# Reading a minibinder's interface with an ArsR-type helix-turn-helix protein

An arginine on a strand is the landmark of this site on a bacterial HTH ArsR-type domain-containing protein. In the starting model, a helix of the 69-residue minibinder lay across that arginine and the neighboring target helices.

Target sequence: MSDAALWSALADPHRRAIVALLRERPRPVGEIVEACGLSQPSTSKHLKVLREAGLVRVRQDAQRRVYDLDPAPIVALDAWLEPYRRLWNSSLDALGRRLDETSDDTGRPPPPKD

Starting binder: GLGEKLKKVREILKKYPEDIQELGHNIFAEAAEETTDEDEMMDFVSYKNGDKKVISGEDAQEIVSILLQ

The predicted pose of the binder on its target:
């Protein structure tokens, strides 16, 4: 999976809207066109960008083209965020340790006042 | 050549009523002018075909495959 393709694919608000739509359920191309408010060719060019980034898959269902979200790039994006979550969580853990030190070894906050 | 491809497309369409043959030919010719990407072409055809179930998805795929050879 190309990092650049993923970020470029998600930079466009129409493509983010398509991804959100498909998160709920698979949809035929006609539904996506209606939801986007774009022409069908423009919508399909967005879908091509999403396909090439690996974010969506398409299958033929009788005479309909049905698009579905591929979670793999989202999982990769989530993994990309992990060091940043660890940074924030480490700050919260450090705060928690300082609160425990001031709580006199019980690890519990004092009871609320009346 | 394109002429040979369109001849094959017309053979596949012959199983359909004549108004459907003409409609199908125009849809696929327009799709071929619009893009050379298989999925874009199939999306175009699927959208134009709509709910009518005019040309089967199997025949549409075969026609698109011929056009992109």

All structures and outcomes here were computed, not measured, with each effect drawn from a comparison of predicted interfaces. Every trial made one substitution in the binder's running best.

## The loop and the face of helix 3

Trial 1 made K53S in a binder loop, where the lysine had rested against target Q63. The predicted effect on binding, judged against the running best, was neutral. Serine still touched Q63, suggesting that this contact needed neither length nor charge. The lysine stayed.

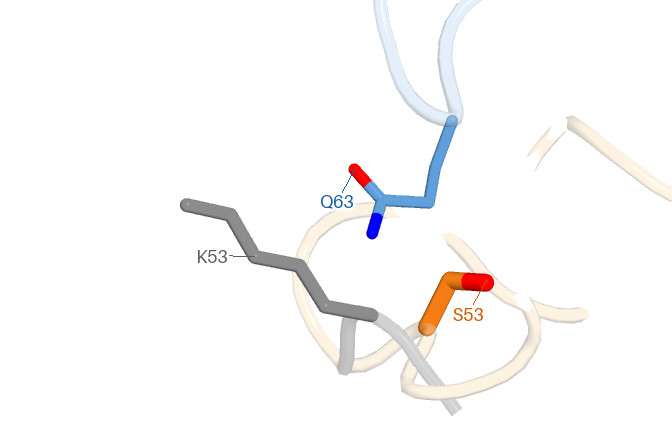
K53S beside target Q63, with the old side chain in gray, the new one in orange and target residues in blue. Each close-up shows one of several predicted models, with close polar atoms joined by dashes; only those that persist from model to model count as bonds in the text.

Trial 2 made D43Y in binder helix 3. The aspartate had packed against target V29, S44 and Y67, hydrogen-bonded to the latter two, and formed a salt bridge with the landmark arginine, R65. Predicted affinity fell sharply, and the substitution was dropped. The variant could not be placed reliably, probably because a bulky, neutral ring suited neither the space nor the charge there.

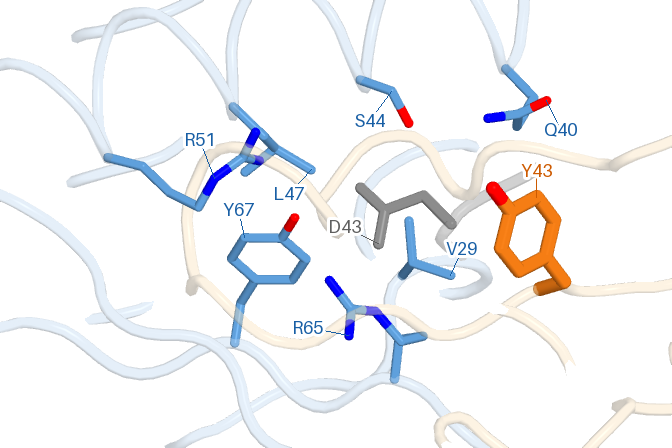
D43Y overlaid on the earlier design's pose, among target V29, S44, R51, R65 and Y67.

Trial 3 made D43E, replacing the same link to target S44, R65 and Y67. The variant's predicted affinity decreased, so aspartate remained. Its binding arrangement was uncertain even though the charge was preserved. One extra methylene may have carried the carboxylate past its partners.

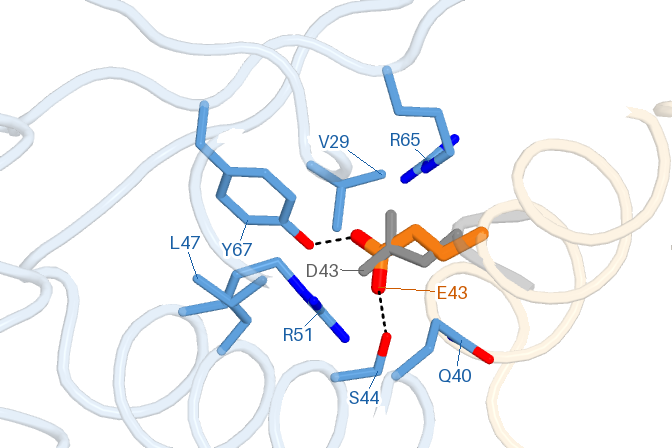
D43E among target V29, S44, R51, R65 and Y67.

Trial 4 made Y47F one helical turn along, where the tyrosine had lain against target G30, V33 and Q40. The modelled effect on binding was neutral, and tyrosine was retained. Phenylalanine kept all three contacts, although binder D39 stopped packing against target R65. The hydroxyl appeared dispensable.

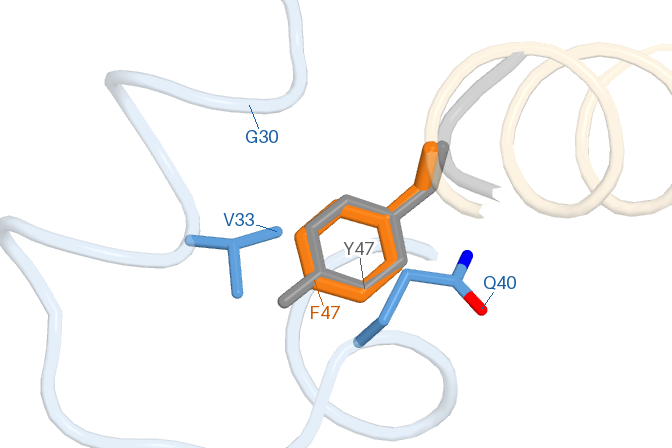
Y47F against target G30, V33 and Q40.

Trial 5 made Y47E at that same patch of target G30, V33 and Q40. Expected affinity decreased relative to the running best, which stood. No dependable pose emerged. Taken with the phenylalanine result, this suggested that the patch favored a broad nonpolar surface over a carboxylate, which is costly to strip of water.

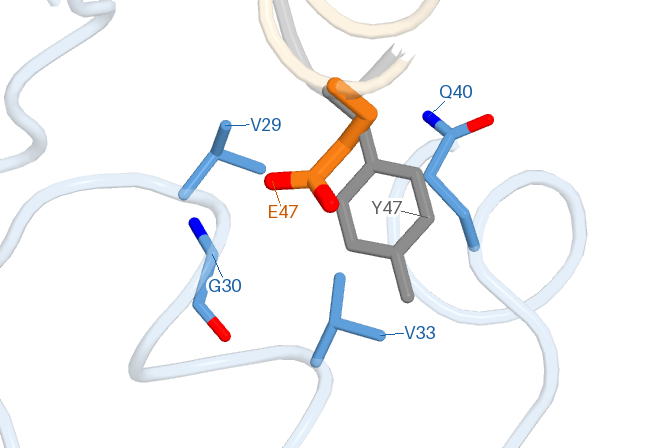
Y47E near target V29, G30, V33 and Q40.

## Helix 2 and the contacts around the target strands

Trial 6 made E34M in binder helix 2, where the glutamate had touched target P41. The variant's computed affinity was maintained, and it was not adopted. Methionine touched the same proline, so charge seemed to matter little there.

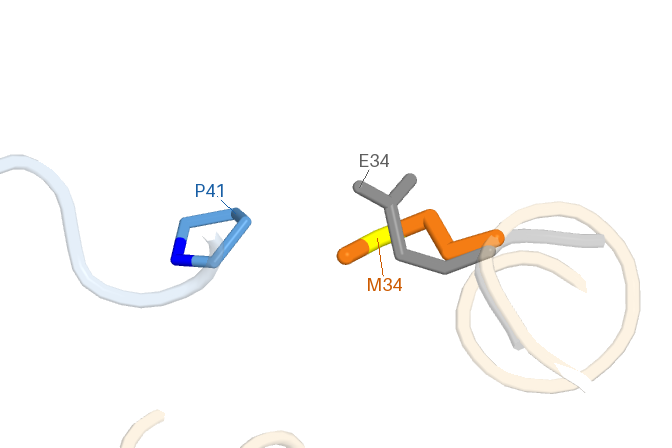
E34M beside target P41.

Trial 7 made M42F in binder helix 3, where the methionine had packed against target R65 alone. The predicted effect on binding was an improvement, and this became the running best. Phenylalanine reached target Q60 as well as R65, and the wider coverage of the strands plausibly helped.

The rest of the interface shifted too. Binder S46 met target R64, while binder D51 gained packing on target P28 and a hydrogen bond to the G30 backbone. Binder E34 left target P41, binder E40 left target S44, and S46 lost its hydrogen bond to the target's Q63 backbone.

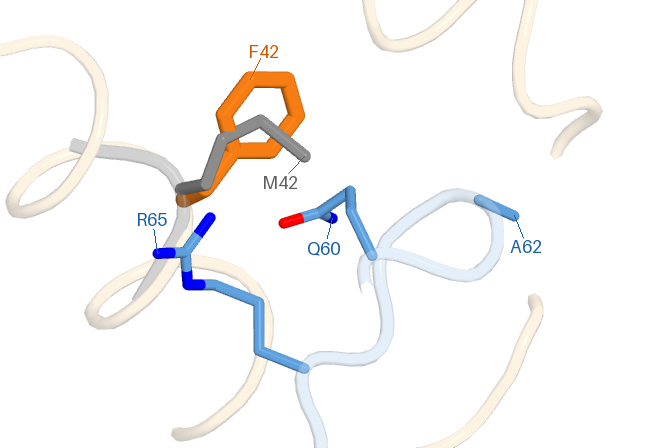
M42F beside target Q60, A62 and R65.

Trial 8 made D51M, replacing the binder loop residue that now touched target P28 and bonded to the G30 backbone. Modelled affinity dropped steeply, and the aspartate stayed. The variant had no trustworthy placement. A carboxylate is a good acceptor for a backbone NH, and methionine was probably a poor stand-in.

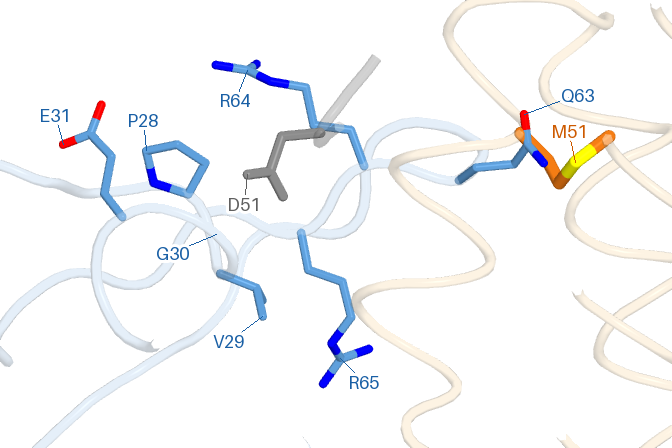
D51M overlaid on the earlier design's pose, near target P28, G30, E31 and R64.

Trial 9 made F42W, where the binder's phenylalanine had covered target Q60 and R65. The variant's predicted affinity was maintained, so phenylalanine stayed. Tryptophan added target Q63, but binder D51 lost its P28 and G30 contacts and binder K53 left target D61. Gains and losses may have cancelled.

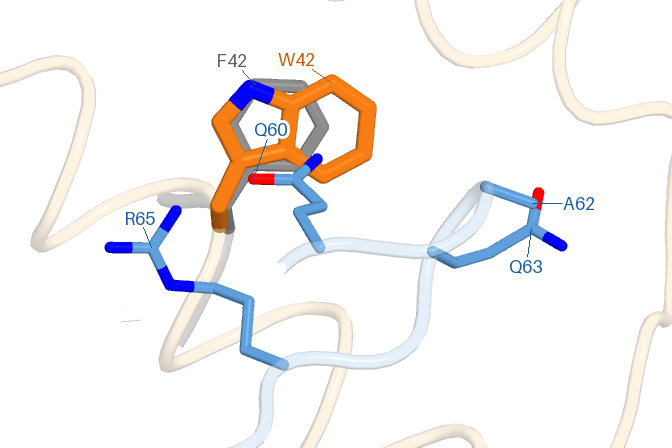
F42W beside target Q60, A62, Q63 and R65.

## The interface rim and nearby loops

Trial 10 made D37E in the binder loop before helix 3, where the aspartate had formed a salt bridge with target K48. The computed effect on binding was an improvement, and E37 was carried forward. Glutamate made the same bridge, while binder E40 lost its own with target K45. The longer side chain may have reached more comfortably, but the contacts did not explain the gain.

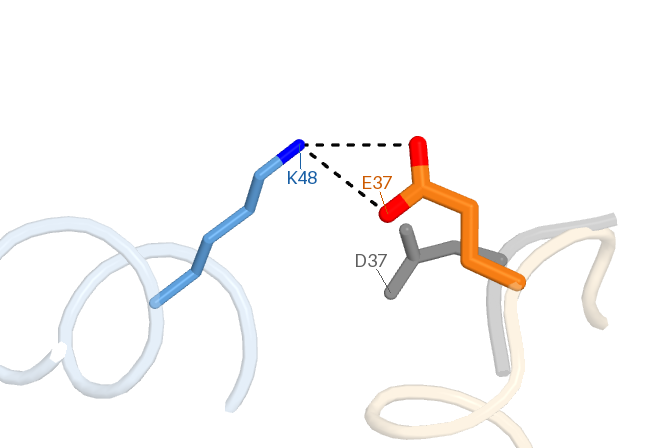
D37E beside target K48.

Trial 11 made D51H, again replacing the binder's contact with target P28 and the G30 backbone. Predicted affinity fell far below that of the running best, which was kept. The complex could not be modelled with confidence. Histidine can form hydrogen bonds, so this result and the methionine one pointed to aspartate's small size, its charge, or both.

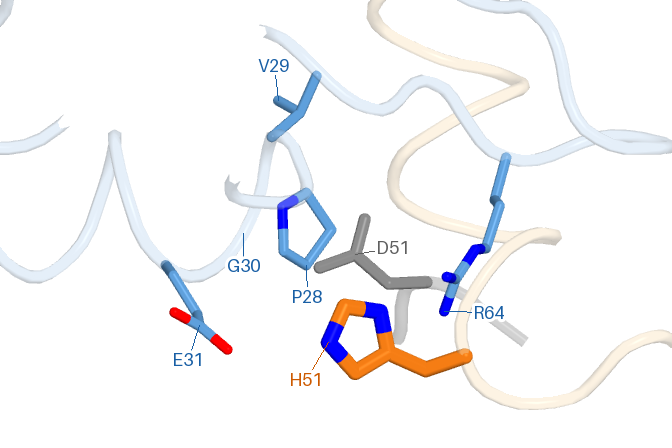
D51H overlaid on the earlier design's pose, near target P28, G30, E31 and R64.

Trial 12 made T36K at a binder loop position with no persistent target contact. The variant's expected affinity was maintained, and threonine remained. Lysine found no partner either, which probably accounted for the tie, although binder D43 gained packing against target R65.

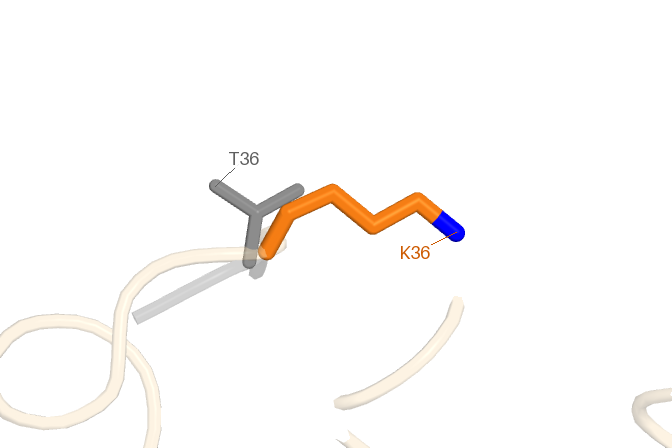
T36K, with no target residue close enough to be drawn.

## Across binder helices 2 and 3

Trial 13 made F42L, replacing the ring that lay on target Q60 and R65. The predicted effect on binding was neutral, and phenylalanine was retained. Leucine touched both residues. Binder D51 gained packing on target R64 and binder I55 a backbone hydrogen bond with target Q63, while binder D43 and S46 lost packing on target S44 and V29, respectively. Aromaticity seemed unnecessary: phenylalanine, tryptophan and leucine all reached Q60, which methionine had not.

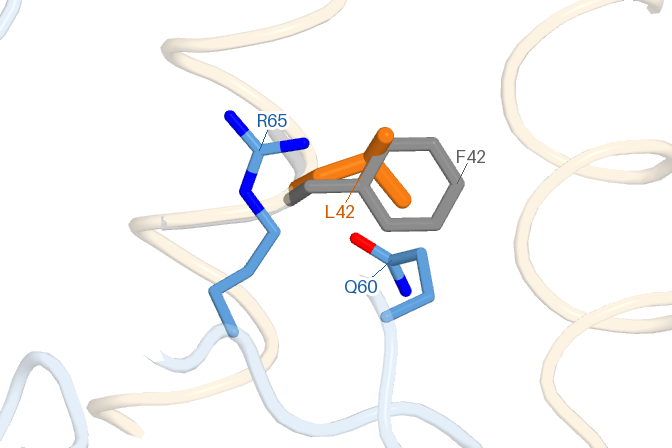
F42L against target Q60 and R65.

Trial 14 made L23K in binder helix 2, where the leucine had no lasting contact with the target. Computed affinity increased, making this the running best. Lysine made no steady contact either, and binder K53 and A60 lost packing on target R64 and Q63, respectively. The contacts left the gain unexplained, though an indirect effect on the binder's fold was possible.

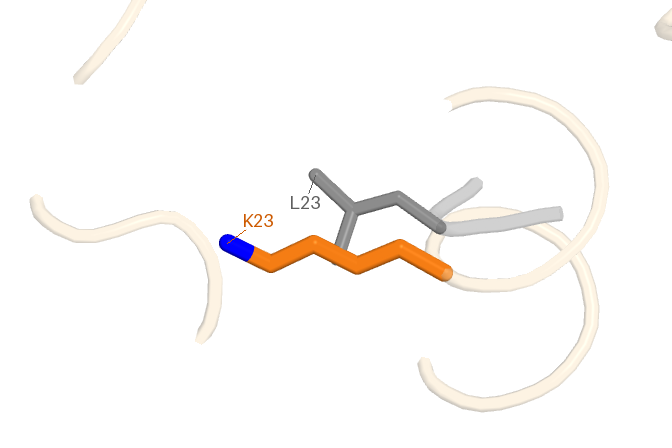
L23K, with no target residue near enough to be shown.

Trial 15 made D43N. By then the binder's aspartate bridged both target R51 and R65, alongside its contacts with V29, S44 and Y67. The variant's predicted affinity decreased greatly, and it was set aside. Asparagine hydrogen-bonded to target S44, R65 and Y67 but could form neither salt bridge. Binder D39 and S46 also lost packing on target R65 and V29, respectively. Since asparagine nearly matches aspartate in shape, the missing charge was the likeliest cause.

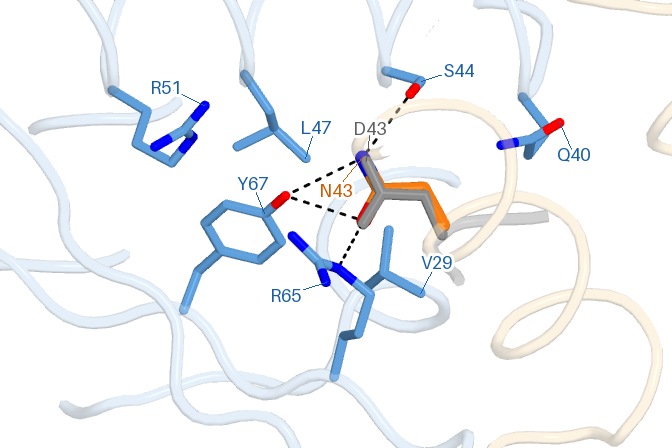
D43N among target V29, S44, R51, R65 and Y67.

Trial 16 made N49F in binder helix 3, where the asparagine had only grazed target Q63. The modelled effect on binding was an improvement, and F49 joined the running best. The ring packed against Q63. In the following binder loop, D51 and K52 gained hydrogen bonds involving backbone with target R64 and Q63, respectively, and K53 regained packing on R64. The larger side chain may have helped the two loops settle together.

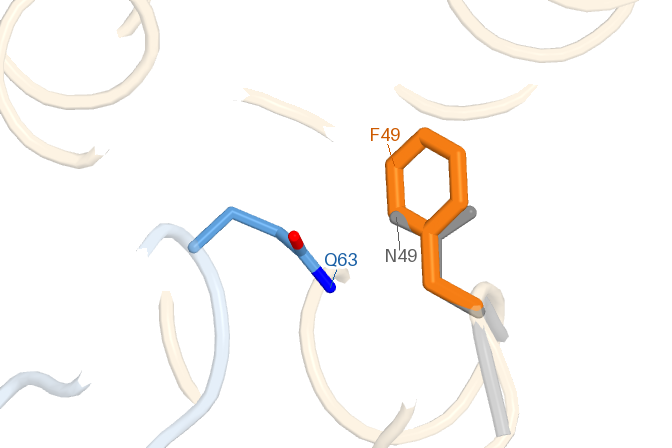
N49F beside target Q63.

Trial 17 made D43S, replacing the binder's contacts with target V29, S44, R51, R65 and Y67. Predicted affinity decreased sharply, so aspartate stayed. Serine kept only the hydrogen bond to Y67, and binder D39 lost packing on both arginines. A regained salt bridge from binder E37 to target K48 and a hydrogen bond from binder D51 to the target's E31 backbone did not compensate. All four replacements at position 43 suggested that charge and reach were needed together.

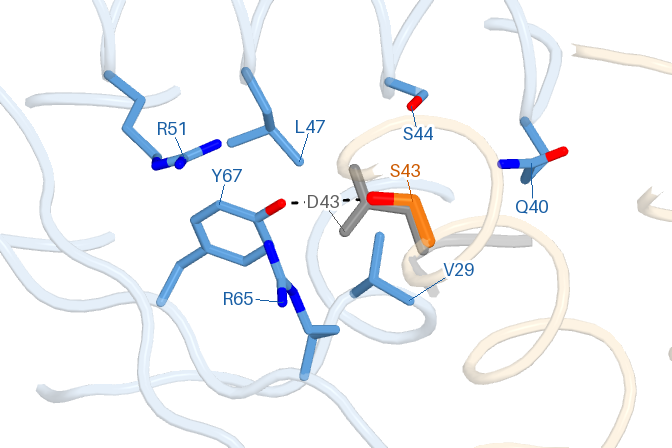
D43S among target V29, S44, R51, R65 and Y67.

## What the target asks of a binder

The best design overall carried L23K/D37E/M42F/N49F. It was predicted to bind far better than the start, with a confidently modelled interface.

Final binder: GLGEKLKKVREILKKYPEDIQEKGHNIFAEAAEETTEEDEMFDFVSYKFGDKKVISGEDAQEIVSILLQ

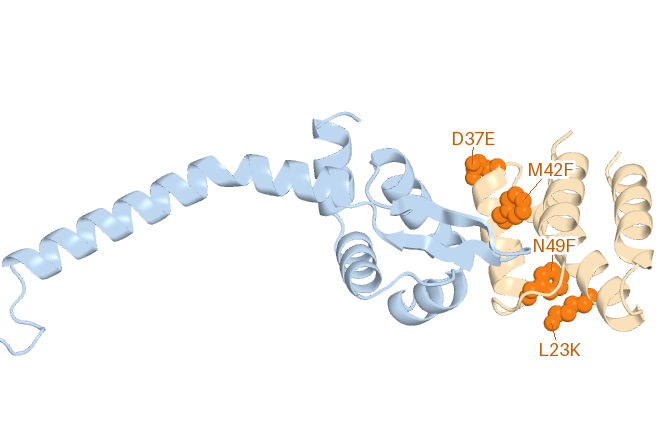
The whole final complex, with the target in pale blue, the binder in pale orange and the side chains that differ from the start as orange spheres.

The predictions favored aspartate at binder position 43, bridging target R51 and R65 and hydrogen-bonding to S44 and Y67. Binder D39 paired with the same arginines, though it was never varied. They also favored aspartate at binder position 51, against target P28 and the G30 backbone.

Around these acids, the models preferred nonpolar packing from the binder: phenylalanine, tryptophan or leucine at 42 over target Q60 and R65, an aromatic ring at 47 against target V33 and Q40, and phenylalanine at 49 on target Q63. Binder K23 and E37 were favored for unclear reasons, and neither held a steady contact in the final model. Binder positions 34, 36 and 53 each tolerated the one substitution tried.

The changes to avoid, on these predictions, were lengthening or neutralizing binder D43, replacing D51 with a larger uncharged residue, and exchanging the ring at 47 for an acid.